# An antibody Fv against a bacterial DUF7660 protein

The target was a small bacterial protein containing DUF7660, a domain of unknown function. The antibody's site on it was mostly helical and rich in acidic and aromatic side chains.

Target sequence: MNKDHDSYHLDKAIDAISSHIELAIFIQKLRQNLIDDPNGWENINLADFLDALASWTEDMDGYYKNTDQVDRLAQPDWKTFAEMLMAARIYE

Starting Fv: VH: EVQLQESGTELVKPGASVKISCKASGYSFSLSLSHWVKQRPEQGLEWIGYIDFSNGNTKYNEKFKVKATLTADQSSSTAYMQLNSLTSEDSAVYFCKRIHKWKIFINYWGQGTTLTVSS VL: DIELTQSPSSLSASLGGKVTITCKASQDIRNYLGWYQHKPGKGPRLLIHYTNKPAPGIPSRFRGSGSGRDYSFSISNLEGGDIATYYCLQSYSGDTFGGGTKLEIK

Computed backbone of the complex, before any changes:
């Protein structure tokens, strides 16, 4: 019954990332989310995760278009890495 | 599967306001964006704006900044568009589109809301 | 506001043929240009995003190209199911649709 938006908490955590330290903390939260809620992930093994990461990175212009953040495509930052990892959980 | 249900067809008087709703059912992604599009037969499609359910951020086409107000209720998975000071130019079909935040090609369209403004 | 001038406004072509639609922006839109197919009673369907990238499941006979202010879209090996109105959409600053191109197949 506690499937009520662990991904929502992760999404909110991305907003707080402004440094490599906060990115590392986010990555640990992502790891814990996999342990606590594996059914929320579509890409559980490393090979599938890396494939999804590559695919989303190729398609990421769509994300910045959809969220009106088009300048971020040319200017990646620490938050960009968290977004890529977050998407790779479930992208195909 | 996700279904978007828009509010029904509206017939309204000039000068009034209307609030169109767009409710998602069967969804598994509460983190989403709602875009709104206006369709008139001879004018084609016009983008109105969007709202992000996760943070409440909005963006409007400048043409619609005064005309439209977008809101969202994440708990009911419903997006709203209020159109103010209606004129005959506002008569159109209004579509909502819901986009999954991370699966950027996963999107759904509502059935459209026909608005007729007549005296 | 960014304006898109889409040409032509209508086309007629034969099954198996090829058509080309162009879209010119009022300013540089940095490749943030998509192509949509719109059929009556349905929502618009994304075909091409970011100038030349097919959306998932879109056949290779749909192609986009361009840069800066000048973009084009083609459909080859036309099928009856391609009868629709096609729109370009810029997403660099807000969203602006082109005027549309109505495609008929004879």
């Amino acid at each position: 019954m506690n499937k009520d938006h662990d991904s929502y908490h992760l999404d909110k955590a991305i907003d707080a990332i402004s440094s490599h330290i906060e990115l590392a903390i986010f990555i640990q939260k992502l790891r814990q989310n996999l342990i606590d809620d594996p059914n929320g992930w579509e890409n559980i093994n490393l090979a599938d995760f890396l494939d999804a990461l590559a695919s989303w990175t190729e398609d990421m212009d769509g994300y910045y278009k959809n969220t009106d953040q088009v300048d971020r495509l040319a200017q990646p930052d620490w938050k960009t890495f968290a977004e890529m990892l977050m998407a790779a959980r479930i992208y195909e | 599967e996700v279904q978007l249900q828009e509010s029904g067809t509206e017939l309204v008087k000039p000068g009034a306001s209307v609030k169109i709703s767009c409710k998602a059912s069967g969804y598994s992604f509460s983190l989403s964006l709602s875009h709104w599009v206006k369709q008139r037969p001879e004018q084609g499609l016009e983008w109105i704006g969007y709202i992000d359910f996760s943070n409440g951020n909005t963006k409007y086409n400048e043409k619609f900044k005064v005309k439209a107000t977008l809101t969202a209720d994440q708990s009911s998975s419903t997006a709203y568009m209020q159109l103010n000071s209606l004129t005959s130019e506002d008569s159109a079909v209004y579509f909502c589109k819901r986009i999954h935040k991370w699966k950027i090609f996963i999107n759904y369209w509502g059935q459209g809301t026909t608005l007729t403004v007549s005296s | 506001d960014i304006e898109l001038t889409q040409s032509p406004s209508s086309l007629s072509a034969s099954l198996g043929g090829k058509v080309t639609i162009t879209c010119k922006a009022s300013q540089d839109i940095r490749n943030y240009l998509g192509w949509y197919q719109h059929k009556p009673g349905k929502g618009p369907r994304l075909l091409i995003h970011y100038t030349n990238k097919p959306a998932p499941g879109i056949p290779s006979r749909f192609r986009g190209s361009g840069s800066g202010r000048d973009y084009s879209f083609s459909i080859s090996n036309l099928e009856g199911g391609d009868i629709a109105t096609y729109y370009c959409l810029q997403s660099y600053s807000g969203d602006t649709f082109g005027g549309g191109t109505k495609l008929e197949i004879k």

Residues marked VH or VL belong to the antibody and all others to the target, with numbering sequential along each chain. Each variant was made from, and compared with, the best design up to that point, called the parent sequence. All structures and binding effects were computed, and would need confirming by experiment.

## CDR-H3 and its neighbouring loops

Asparagine in place of VH Lys103 was predicted to be highly detrimental to binding. This CDR-H3 lysine had formed a salt bridge with Glu42 and rested against Ile90. Asparagine is shorter and uncharged, so it probably could do neither job, although the variant's pose was too uncertain to show this.

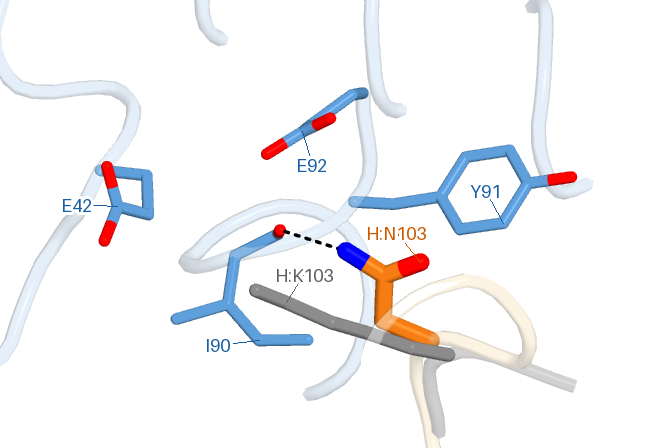
Asparagine in place of VH Lys103 near target Glu42 and Ile90, with the old side chain gray, the new one orange and target residues blue. Here and below, any dashes link polar atoms that lie close in one sampled model; the discussion ignores those that don't recur across predictions.

With histidine in place of VH Ser54 and tryptophan in place of VL Tyr32, the modelled hold on the target was stronger. In CDR-H2, the serine had only grazed Tyr8, Asp11 and Lys12, whereas the histidine hydrogen-bonded to Asp15. In CDR-L1, the tryptophan gave up a hydrogen bond to the Val70 backbone, but its broader ring kept contact with Val70 and Leu73 and added Asp61 and Lys65. Neither change could be credited alone, and both entered the parent sequence.

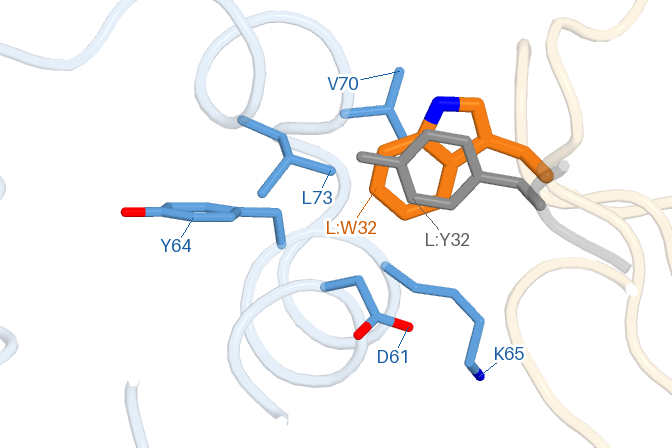
Tryptophan in place of VL Tyr32, with target Asp61, Lys65, Val70 and Leu73.

With asparagine in place of VH Ile99, affinity was estimated to be far lower than the parent's. The isoleucine had packed against Asn66, while the asparagine found no lasting partner. VH Trp102 also lost its contact with Ile14 and its backbone hydrogen bond to Trp56, suggesting that the nonpolar isoleucine helped position CDR-H3.

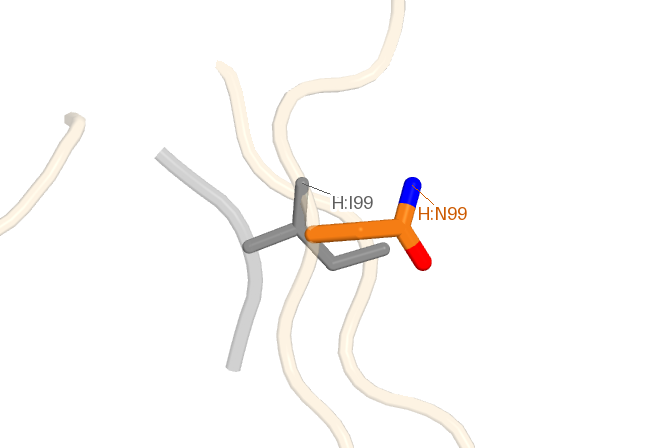
Asparagine in place of VH Ile99, with the old binder laid onto the new pose and no target residue close enough to draw.

Valine in place of VH Ile104 was likely to benefit binding, and was carried forward. One carbon smaller, valine no longer touched Asp59 or Tyr91 but kept the packing on Gly62 and Tyr63 and the backbone hydrogen bond to Asn66. Elsewhere, VH His54 gained contacts with Tyr8 and Asp11, and VH Tyr50 with Thr67. A more compact side chain may have let the Fv settle better.

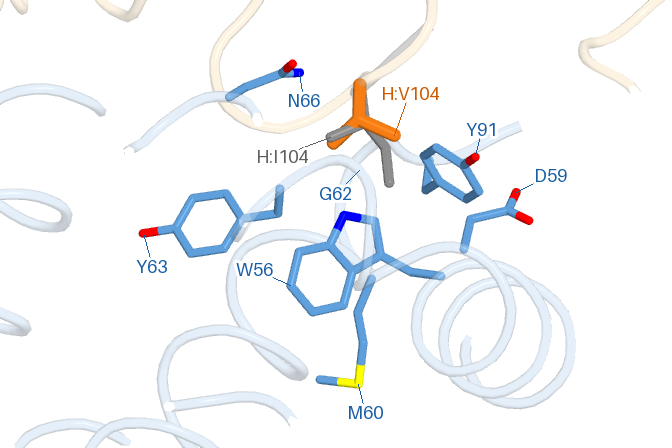
Valine in place of VH Ile104, with target Asp59, Gly62, Tyr63, Asn66 and Tyr91.

With methionine in place of VH Phe105, the predicted hold was much weaker. The phenylalanine had lain against Asp59, which methionine only brushed, and VH Leu31 lost contact with Ser7 and Asp11. The flat, rigid ring may have braced the loop in a way that a flexible chain could not.

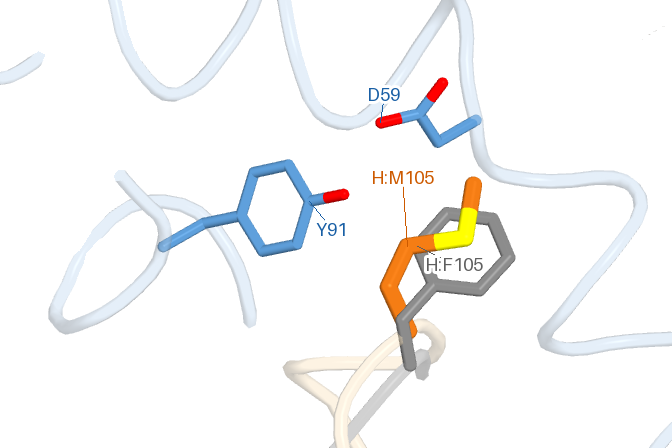
Methionine in place of VH Phe105, with target Asp59 and Tyr91.

## Around the N-terminal helix and CDR-L3

With threonine in place of VH Ser28 and methionine in place of VL Tyr92, estimated affinity fell below the parent's. The original residues, in CDR-H1 and CDR-L3, had made only glancing contact with Asp4 and Val70 respectively, and their replacements made no steady contact. VH Leu31 also lost its packing, and VH Tyr50 its hydrogen bond to the Thr67 backbone. The cost could not be assigned to either change.

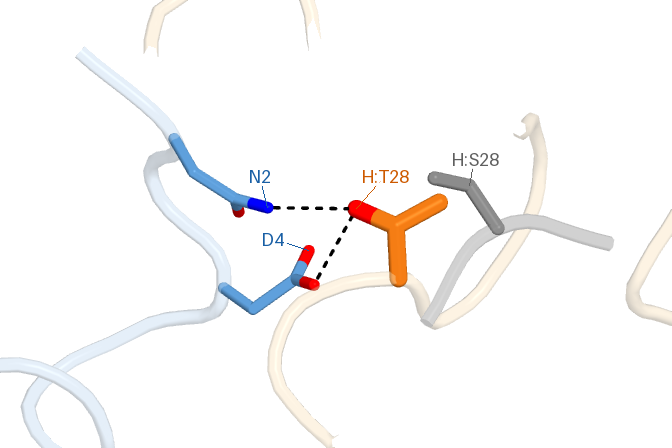
Threonine in place of VH Ser28, with target Asn2 and Asp4.

Phenylalanine in place of VH Lys101 was expected to be detrimental to binding. The ring kept the lysine's packing on Tyr63 and added Thr67, but the salt bridge to Asp11 disappeared. Extra packing apparently did not make up for the lost charge pair.

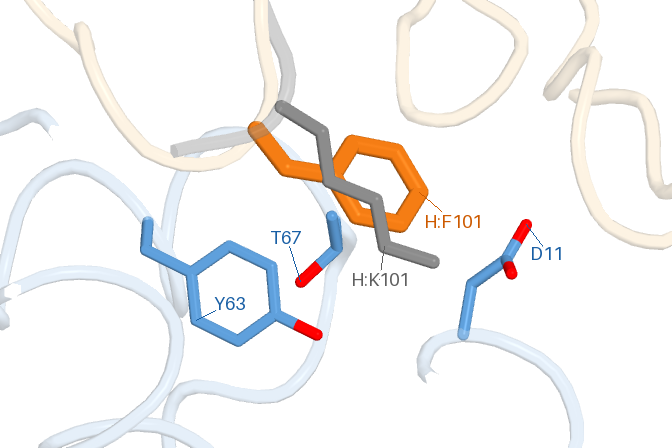
Phenylalanine in place of VH Lys101, with target Asp11, Tyr63 and Thr67.

When phenylalanine in place of VH Lys101 was combined with valine in place of VL Leu89, the computed hold was much weaker than the parent's. The salt bridge was again missing, and the ring now scarcely reached Tyr63. The valine lost the leucine's faint contact with Lys65. The deeper drop suggested an added cost from shortening this CDR-L3 residue, at least alongside the phenylalanine.

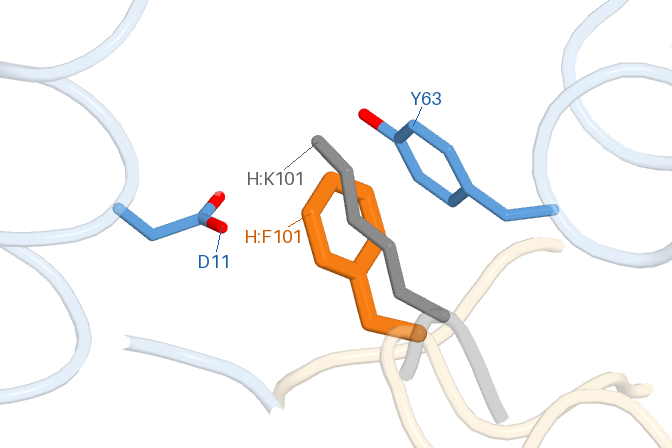
Phenylalanine in place of VH Lys101 in the double variant, with target Asp11 and Tyr63.

With lysine in place of VH Ser30, affinity was estimated to be close to the parent's, so the serine stayed. Both side chains merely skimmed Asp4. Placing a positive charge near an acid produced no salt bridge here.

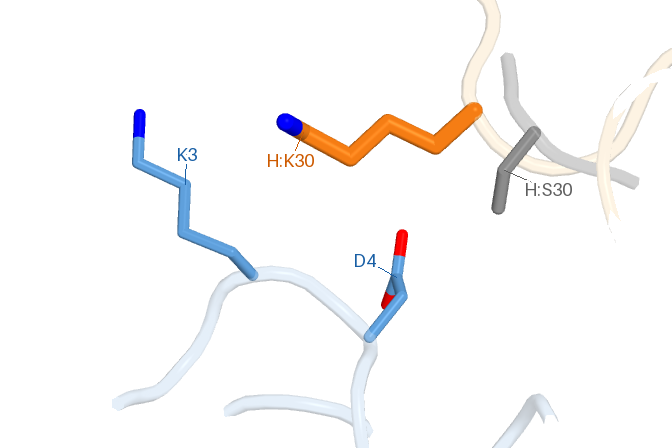
Lysine in place of VH Ser30, with target Lys3 and Asp4.

Glycine in place of VH His54 was predicted to benefit binding, and joined the parent sequence. The histidine had packed on Tyr8, Asp11 and Lys12 and hydrogen-bonded to Asp11, whereas glycine hardly touched them. Framework residue VH Gln74 now met Tyr8, although VH Asp52 came close to the like-charged Asp11. The contacts did not clearly explain the gain, but glycine may have relieved crowding or eased the CDR-H2 turn.

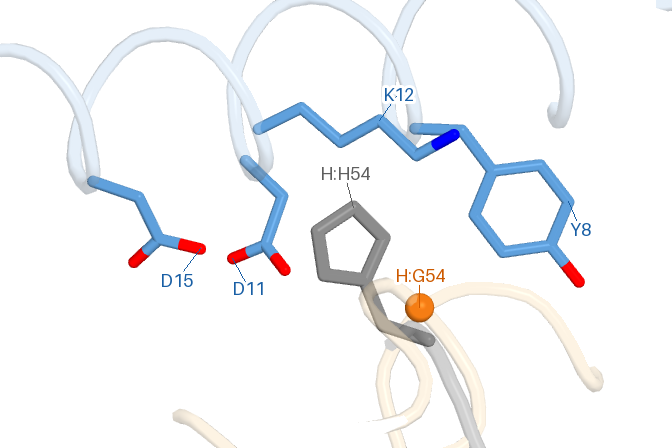
Glycine in place of VH His54, with target Tyr8, Asp11, Lys12 and Asp15.

## CDR-L2 and the loops around the central helix

With leucine in place of VL Pro54, the modelled hold was essentially unchanged, and the proline was kept. Neither residue engaged the target from this CDR-L2 position.

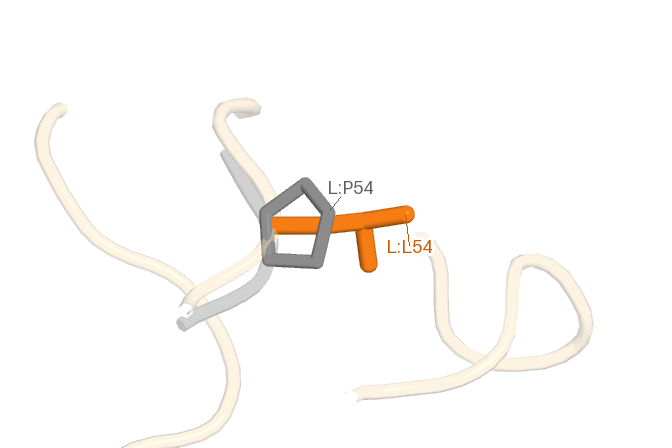
Leucine in place of VL Pro54, with no target residue close enough to draw.

With leucine in place of VH Val104, estimated affinity was lower than the parent's. Leucine reached Trp56 and Asp59 and kept Tyr63 and the backbone bond to Asn66, but lost Gly62. Valine had now outperformed both isoleucine and leucine, which suggested limited room against this helix.

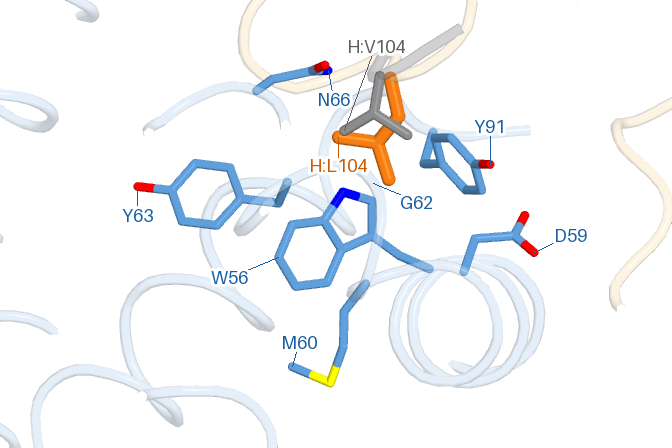
Leucine in place of VH Val104, with target Trp56, Asp59, Gly62, Tyr63 and Asn66.

Aspartate in place of VH Ser30, together with phenylalanine in place of VL Leu89, was likely to harm binding. In this parent the serine packed on Asp4 and Tyr8, with a backbone hydrogen bond to Tyr8. The aspartate traded these for a salt bridge with Arg89, while the phenylalanine, like leucine, only grazed Lys65. Either change could have been responsible.

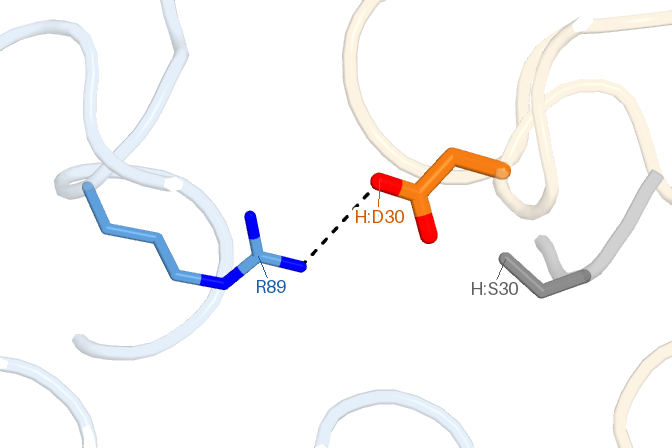
Aspartate in place of VH Ser30, with target Arg89 and the old binder laid onto the new pose.

With threonine in place of VL Tyr50, the predicted hold was weaker. The CDR-L2 tyrosine had covered Asp61 and Leu73, and the short threonine reached neither. VL Trp32 also left Val70 and Leu73, and VL His49 lost its hydrogen bond to Asp61, so the ring probably supported its neighbours too.

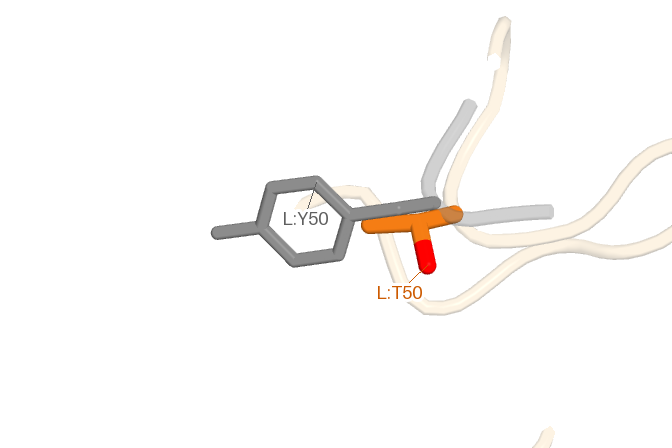
Threonine in place of VL Tyr50, with the old binder laid onto the new pose and no target residue close enough to draw.

## CDR-H1 and CDR-H2 beside Tyr8

With lysine in place of VH Phe29, affinity was estimated to be similar to the parent's, and the change was not kept. A slight contact with Asp4 gave way to an equally slight one with Tyr8. VH Leu31 lost its packing while VH Tyr50 gained Asp68, with no evident net effect.

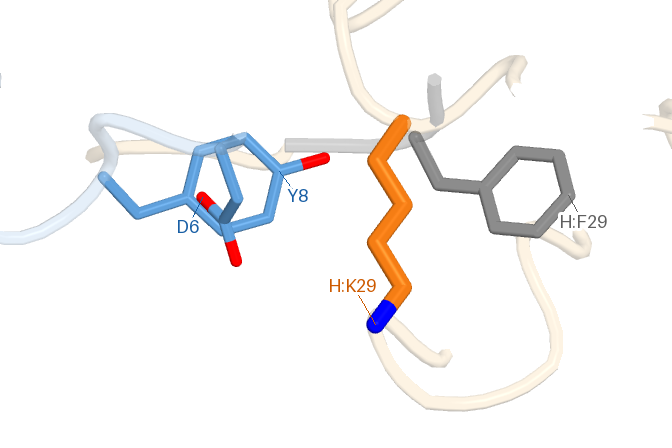
Lysine in place of VH Phe29, with target Asp6 and Tyr8.

Aspartate in place of VH Gly54 was predicted to be detrimental to binding. Where glycine had scarcely touched the target, aspartate put a negative charge next to Asp11, and the contacts of VH Leu31 with Asp11 and VH Gln74 with Tyr8 were lost. Charge repulsion, perhaps with renewed crowding, was a plausible cause.

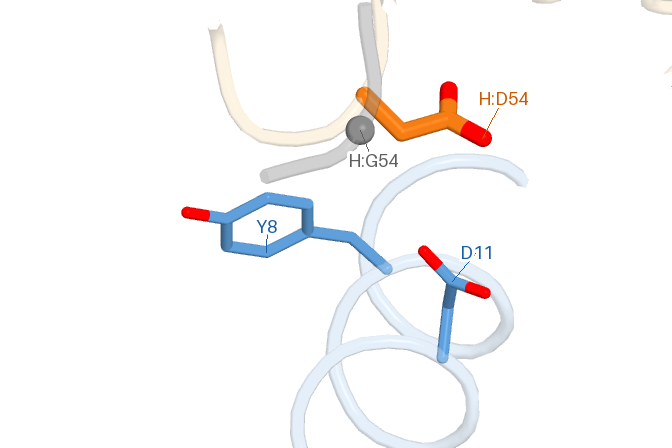
Aspartate in place of VH Gly54, with target Tyr8 and Asp11.

## The interface as a whole

The best design carried glycine in place of VH Ser54, valine in place of VH Ile104 and tryptophan in place of VL Tyr32. It was predicted to bind far better than the starting Fv, with a confidently modelled interface.

Final Fv: VH: EVQLQESGTELVKPGASVKISCKASGYSFSLSLSHWVKQRPEQGLEWIGYIDFGNGNTKYNEKFKVKATLTADQSSSTAYMQLNSLTSEDSAVYFCKRIHKWKVFINYWGQGTTLTVSS VL: DIELTQSPSSLSASLGGKVTITCKASQDIRNWLGWYQHKPGKGPRLLIHYTNKPAPGIPSRFRGSGSGRDYSFSISNLEGGDIATYYCLQSYSGDTFGGGTKLEIK

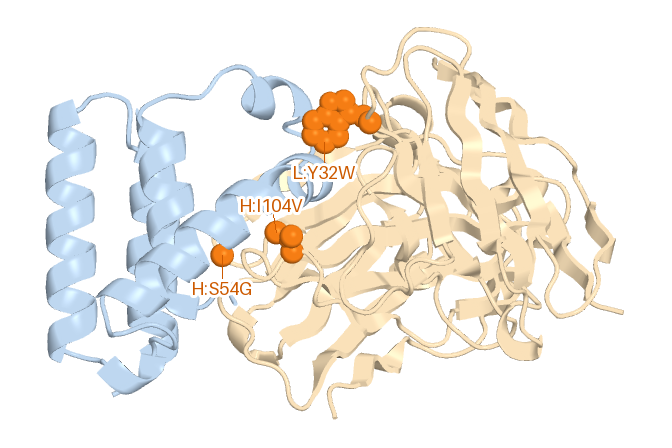
The final complex, with the target pale blue, the binder pale orange and side chains that differ from the start shown as orange spheres.

The predictions favored an interface built around CDR-H3. VH Trp102, never varied, packed among Ile14, Trp56, Tyr63, Glu83, Met86 and Ala87. Around it, the preferred residues were lysines at VH 101 and 103 for Asp11 and Glu42, nonpolar isoleucine at VH 99, compact valine at VH 104 and an aromatic ring at VH 105.

On the VL side, the models favored tyrosine at position 50 over Asp61 and Leu73, beside a tryptophan at 32 whose own contribution was never isolated. At VH 54 they favored glycine over histidine or aspartate. They argued against removing the paired lysines, shrinking VL Tyr50, enlarging VH Val104 or adding an acid beside Asp11. More contacts alone did not guarantee better predicted binding, since two favorable changes made a side chain smaller.